Antibody variants against an archaeal ArnR1-like winged helix-turn-helix protein

The target is an ArnR1-like winged helix-turn-helix domain-containing protein from Archaea.

Target sequence: MMAMGSKRDRVEIMAEILGLCSKPRTKTRVMYGTNLSWKMLKHYLSYMQEHGLLELENNSTKYVTTKRGQDFVEKWSELKALF

Starting Fv, with heavy (HC) and light (LC) chains each numbered sequentially: VH: EVQLVESGGGLVQPGGSLRLSCAASGFTFSDSFMNWVRQAPGKGLEWVGEILDKDHGGTTHYAESVKGRFTISRDDSKNSLYLQMNSLKTEDTAVYYCARAETDEGGGRLRVLGFDPWGQGTTVTVSS VL: DIVMTQTPLSLSVTPGQPASISCKSSQSLVISERNIYLNWVLQKPGQSPQRLIYEASNRASGVPDRFSGSGSGTDFTLKISRVEAEDVGVYYCMQLFDDVTFGQGTKLEIK

Computed backbone of the complex, before any changes:
Amino acid sequence: MMAMGSKRDRVEIMAEILGLCSKPRTKTRVMYGTNLSWKMLKHYLSYMQEHGLLELENNSTKYVTTKRGQDFVEKWSELKALF
Amino acid sequence: EVQLVESGGGLVQPGGSLRLSCAASGFTFSDSFMNWVRQAPGKGLEWVGEILDKDHGGTTHYAESVKGRFTISRDDSKNSLYLQMNSLKTEDTAVYYCARAETDEGGGRLRVLGFDPWGQGTTVTVSS
Amino acid sequence: DIVMTQTPLSLSVTPGQPASISCKSSQSLVISERNIYLNWVLQKPGQSPQRLIYEASNRASGVPDRFSGSGSGTDFTLKISRVEAEDVGVYYCMQLFDDVTFGQGTKLEIK
Repeated sequence: MMAMGSKRDRVEIMAEILGLCSKPRTKTRVMYGTNLSWKMLKHYLSYMQEHGLLELENNSTKYVTTKRGQDFVEKWSELKALF
Repeated sequence: EVQLVESGGGLVQPGGSLRLSCAASGFTFSDSFMNWVRQAPGKGLEWVGEILDKDHGGTTHYAESVKGRFTISRDDSKNSLYLQMNSLKTEDTAVYYCARAETDEGGGRLRVLGFDPWGQGTTVTVSS
Repeated sequence: DIVMTQTPLSLSVTPGQPASISCKSSQSLVISERNIYLNWVLQKPGQSPQRLIYEASNRASGVPDRFSGSGSGTDFTLKISRVEAEDVGVYYCMQLFDDVTFGQGTKLEIK
């Protein structure tokens, strides 16, 4: 039984989304890559936009990781390497 | 028994329009992600676009080569997928296939497994 | 766009001999070790395409076990352990993670 994603590991989910969106991705493609329900994905994308980690390209439905979002991923990777 | 049948192909002049249909049977069409793929004569496969089911927003996405000119729609009550092609060019000449993107949602997780089935194709010729 | 590059583009094989087809993607198709968005598709002469392998290594229903897929990241391989006459056709690798793209195709013929 896979428990990944169902454990509500929020920081890891955000890092996954930010990694995926290092190139512009539609919500659909982020869903494909994270296996999140549509409802959960909408929640994460809204939250991460609000906190400046993601943004939408001009006149686009594609999400892109911001500089702050890239920094988040790097710091999380460094933190994980300590364990 | 799982079957997709395309129709509506034909000869059309550059700048013209054509609407393709894809009739589905043997599976729950309303729960399916659907795709159009084309193949120019003697060439390889080229994805045209997708449309998701209602529960996933019914959203569409298109290849850059057709964006702005082609529109994918569906009518779940008729188990039918459509491709509206406008401003047709000679390079749009191809056999057009519809295909279902098979999904597995076991354990509450979505996996997209590829295209199965594919239809038999319908031929579009764009020529003066 | 994720570019899919197949080699060889044409392959002539004596019946009973092995065949191997390579596919390289311009970006990783392995996402957080959960999904591998790599398919192999076969189009036999005069027929519609049909799914052969999904998730890089899983055989679709009805596909003989002489077909095997392997690889990860950007490098993927389709192998046929003993080619038979019915295996003739064009083999495409296909990614479906971002804006579905296909390799150029590998035409398999019997020598």

All structures here are predicted, and every outcome comes from comparing modelled interfaces rather than from measurement.

Q: With the starting Fv as the baseline, what does HC L110→F in CDR-H3 do?

A: The design is predicted to bind more tightly and becomes the baseline. Like leucine, phenylalanine rests against target M31 while its backbone hydrogen-bonds to target N35. The larger ring may cover the methionine better, and LC F97 also gains contact with target Y32.

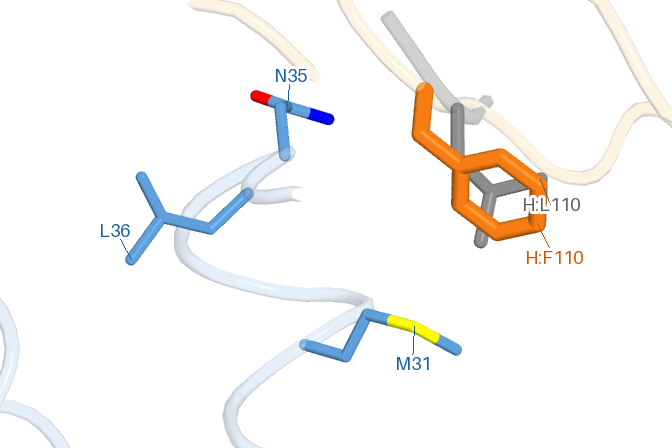
HC L110→F, with the old side chain gray, the new one orange, and target M31, N35 and L36 blue. These views use one predicted model apiece and draw its polar contacts as dashes; the text counts only contacts that most of the models share.

Q: What follows from HC F33→N in CDR-H1?

A: A much weaker binder is expected, so the baseline stays. The phenylalanine lies against target M31, whereas asparagine yields no reliable pose. A small polar amide is probably a poor partner for that nonpolar side chain.

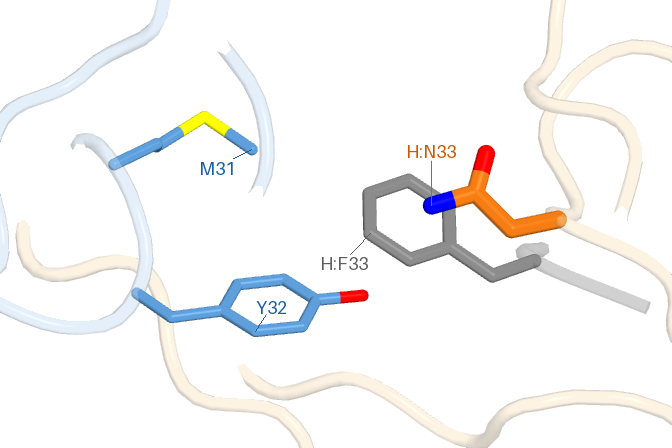
HC F33→N beside target M31 and Y32.

Q: How do HC F33→Y and HC F110→T fare together?

A: The pair is predicted to bind far more weakly and is dropped. Both phenylalanines touch target M31 in the baseline, and without them the Fv cannot be placed with confidence. Either new hydroxyl, or the loss of a ring, could be responsible.

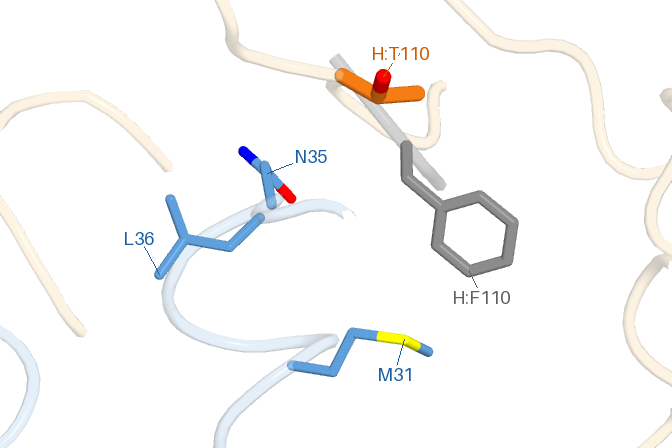
HC F110→T beside target M31, N35 and L36.

Q: In CDR-L1, what is the effect of LC I31→D?

A: This design is expected to be a far weaker binder, and isoleucine stays. It sits against target G33, a helix position with no side chain. Aspartate gives no dependable pose, perhaps because burying a charge against that surface is costly.

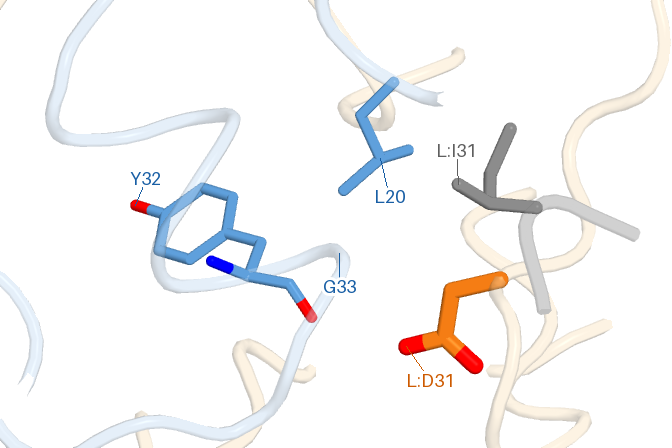
LC I31→D near target L20, Y32 and G33.

Q: What about LC Y37→L, in the same loop?

A: Much tighter binding is predicted, making this the baseline. Tyrosine touches target Y32 and hydrogen-bonds to its backbone, while leucine keeps only the packing. Elsewhere, HC F33 reaches target Y32 and HC E105 engages target S37 and W38, though LC F97 lets go of target R29 and Y32. The smaller side chain may let the Fv settle into a fit worth more than the lost bond.

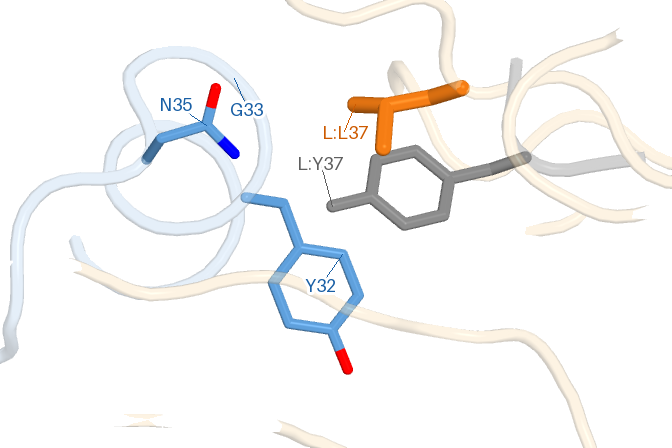
LC Y37→L with target Y32, G33 and N35.

Q: What happens with HC E50→Y in CDR-H2?

A: The design is predicted to bind much more weakly and is set aside. Glutamate forms a salt bridge with target R29, and with tyrosine no trustworthy pose emerges. Losing the charge pair, adding bulk, or both could explain it.

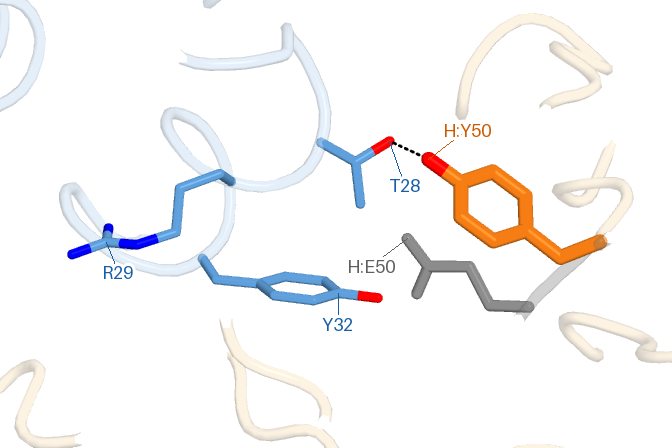
HC E50→Y near target T28, R29 and Y32.

Q: How does LC I31→A compare with the baseline?

A: It is expected to be a weaker binder, so the baseline holds. Isoleucine now leans on target L20, whereas alanine touches target G33 instead. The lost hydrophobic contact, along with lost CDR-H3 bonds to target S37 and W38, may outweigh a new bond from HC R109 to target N35.

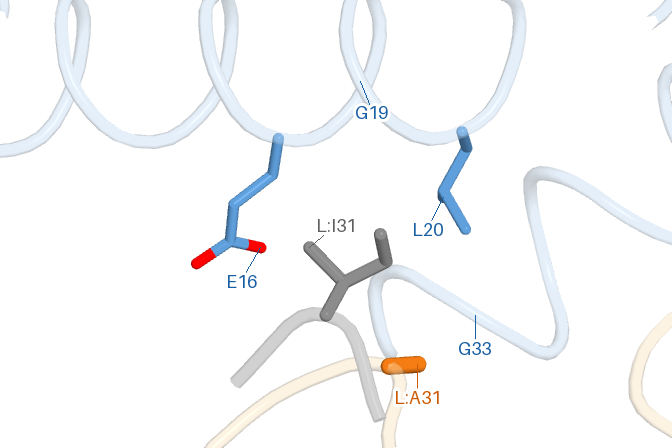
LC I31→A among target E16, G19, L20 and G33.

Q: What if LC I31→A comes with LC V100→P in CDR-L3?

A: This design is predicted to bind more tightly, and both swaps enter the baseline. Alanine again meets target G33, and the same CDR-H3 bonds are lost, but LC S32 now hydrogen-bonds to target E16 and G33. Since alanine alone does worse, proline makes the difference in this pairing. It only grazes target R29, where valine has no steady contact, so it may act by shaping its loop.

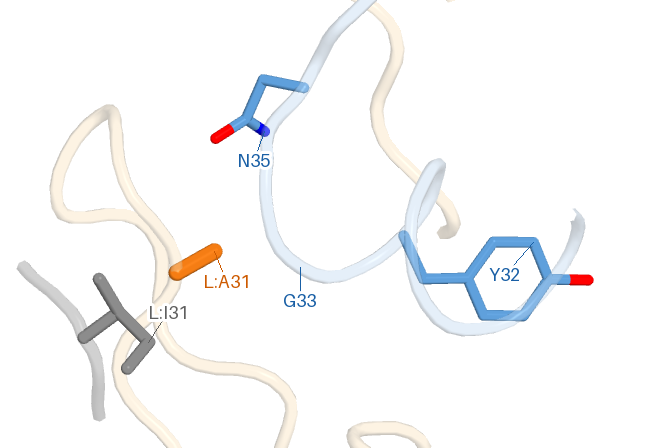
LC I31→A near target Y32, G33 and N35, with the old binder laid onto the new pose.

Q: What comes of HC F110→W with LC A31→H?

A: Far weaker binding is predicted, and neither swap is kept. Tryptophan still covers target M31 and Y32 but loses a backbone bond to target N35. Histidine trades target G33 for E16, G19 and L20, while LC S32 loses bonds to target E16 and G33. Either larger side chain might displace its loop.

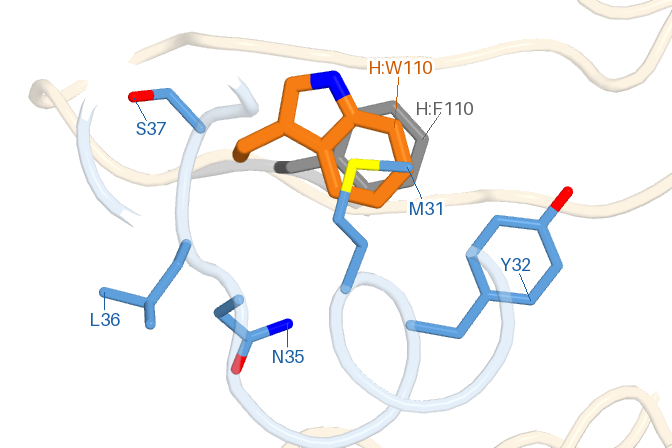
HC F110→W with target M31, Y32, N35 and S37.

Q: How does HC F110→Y fare?

A: The design is expected to be a much weaker binder, so phenylalanine remains. Tyrosine keeps the contacts with target M31 and Y32 and the backbone bonds to target N35, but no longer packs against that asparagine. Such modest changes do not explain so large a drop, though the hydroxyl may be hard to accommodate.

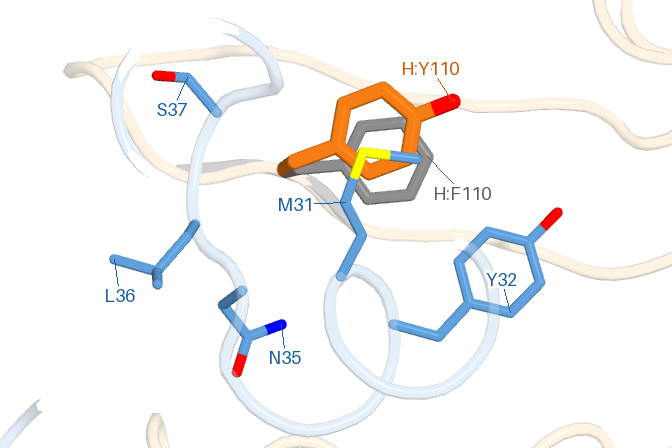
HC F110→Y with target M31, Y32 and N35.

Q: What does LC L37→A do?

A: It is predicted to bind more weakly, and leucine is retained. Alanine cannot reach target Y32, and HC F33 loses that residue too. With leucine outperforming tyrosine earlier and alanine here, the position seems to suit a medium-sized hydrophobic side chain.

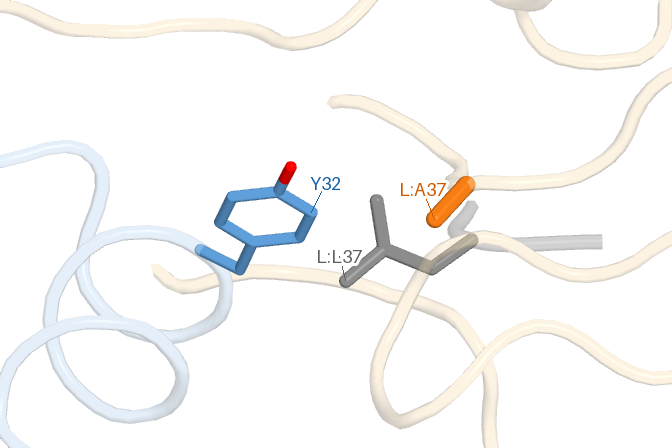
LC L37→A beside target Y32.

Q: Back in CDR-H2, what is the effect of HC H56→N?

A: Predicted binding is about the same, and the baseline stands. Histidine touches target M31 and W38. Asparagine keeps the latter contact and bonds through its backbone to target K27, apparently an even trade.

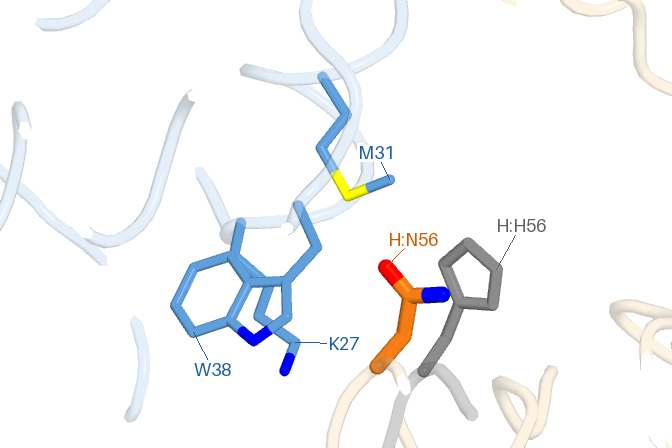
HC H56→N near target K27, M31 and W38.

Q: And HC H56→M?

A: This design is expected to bind about as tightly as the baseline, which is kept. Methionine preserves the contacts with target M31 and W38 and adds target K27. Polar and nonpolar replacements fare alike, suggesting that little depends on this side chain.

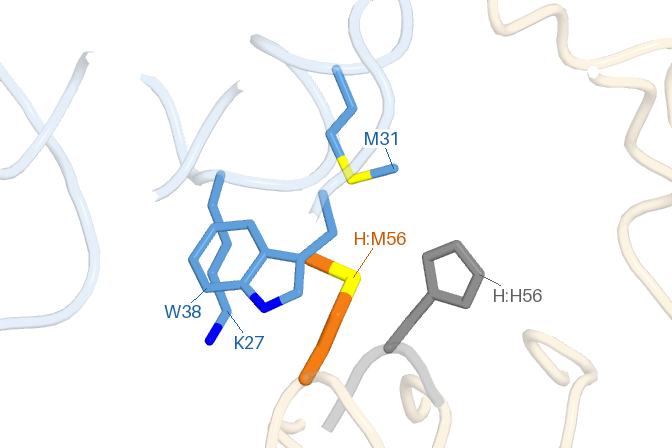
HC H56→M near target K27, M31 and W38.

Q: What results from HC H56→N plus HC F110→K?

A: A far weaker binder is expected, and the pair is discarded. The pose shifts, with asparagine touching target K27 and W38, and lysine leaving target M31 and Y32 for S37. Because the asparagine swap alone is neutral, lysine is the likely cause, presumably through the lost ring packing.

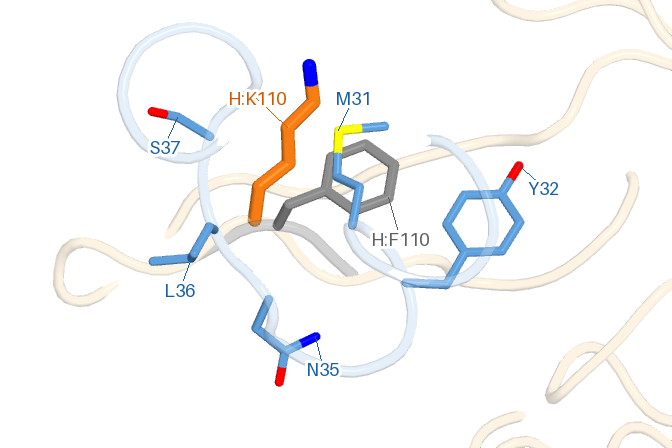
HC F110→K with target M31, Y32, N35 and S37.

Q: How do HC L52→G and HC H56→D, both in CDR-H2, compare with the baseline?

A: Little change in binding is predicted, so neither is adopted. Glycine gives up leucine's contacts with target T28 and W38, while aspartate exchanges histidine's packing for a salt bridge with target K27. The charge pair may offset the losses, or both positions may matter little.

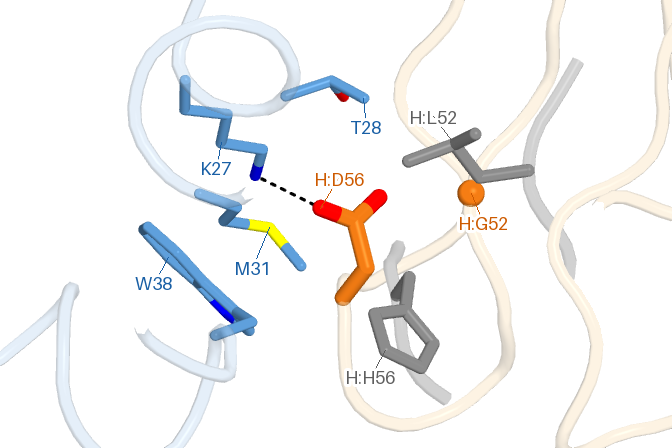
HC H56→D and HC L52→G near target K27, T28, M31 and W38.

Q: What about HC H56→L together with HC V112→N in CDR-H3?

A: The design is predicted to bind more weakly and is not carried forward. Leucine keeps histidine's partners and adds target K27, and asparagine touches target Y32 as valine does, but HC F33 loses target M31. An amide may suit the tyrosine ring less well than valine, although neither swap is tested alone.

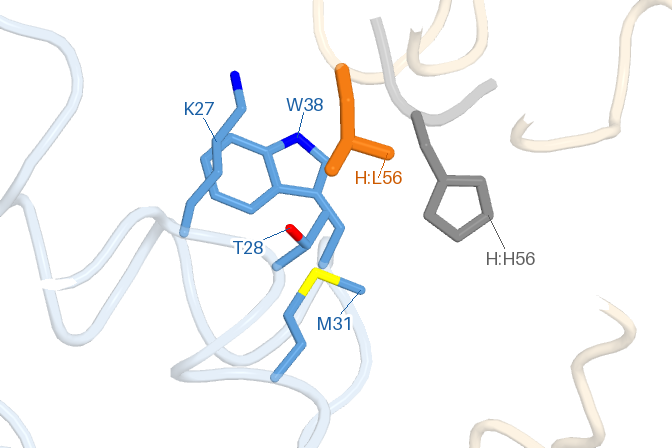
HC H56→L near target K27, T28, M31 and W38.

Q: What does HC F110→K do by itself?

A: It is expected to be a much weaker binder, leaving the baseline unchanged. Lysine retains a backbone bond to target N35 but none of the ring's packing against target M31, Y32 and N35. A flexible, charged chain seems unable to stand in for a flat hydrophobic face.

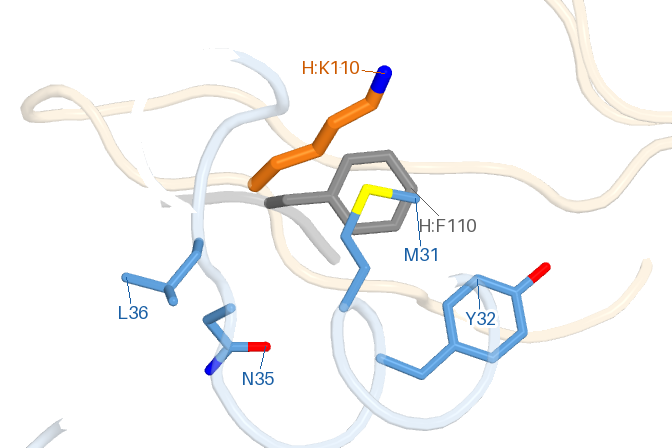
HC F110→K beside target M31, Y32, N35 and L36.

The best design overall carries HC L110→F, LC I31→A, LC Y37→L and LC V100→P, and is predicted to bind far more tightly than the starting Fv.

Final sequence: VH: EVQLVESGGGLVQPGGSLRLSCAASGFTFSDSFMNWVRQAPGKGLEWVGEILDKDHGGTTHYAESVKGRFTISRDDSKNSLYLQMNSLKTEDTAVYYCARAETDEGGGRFRVLGFDPWGQGTTVTVSS VL: DIVMTQTPLSLSVTPGQPASISCKSSQSLVASERNILLNWVLQKPGQSPQRLIYEASNRASGVPDRFSGSGSGTDFTLKISRVEAEDVGVYYCMQLFDDPTFGQGTKLEIK

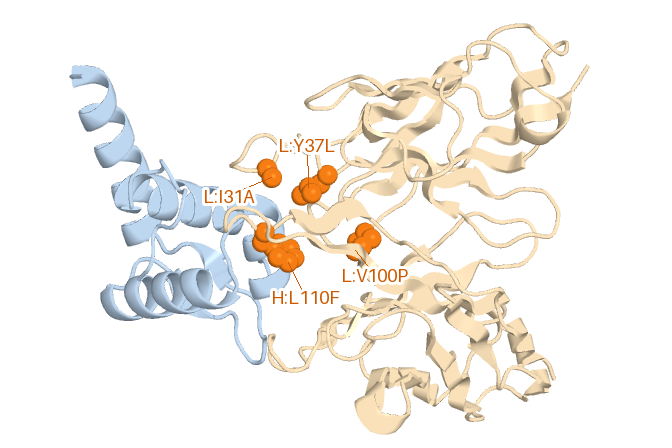
The final complex, with the target pale blue, the binder pale orange and the side chains that differ from the start as orange spheres.

The predictions favor a binder that covers M31 and Y32 on the target's helix with nonpolar side chains: phenylalanine at HC 33 and HC 110, leucine at LC 37 and, less certainly, valine at HC 112. Around that patch, the modelled interface pairs acids with bases, with HC E50 and LC D99 meeting target R29, LC D98 meeting target R25, and LC E33 meeting target R8. Of these, only HC E50 is tested by a swap.

Alanine at LC 31 is favored only alongside proline at LC 100, a combination in which LC S32 bonds to target E16 and G33. HC 56 accepts varied chemistry, and HC L52 appears dispensable, at least with aspartate at HC 56.

The predictions argue against asparagine at HC 33, tyrosine at HC 50, aspartate at LC 31, and anything as small as alanine or as large as tyrosine at LC 37. HC 110 looks especially selective, since a charge or even one added hydroxyl there is predicted to weaken binding greatly.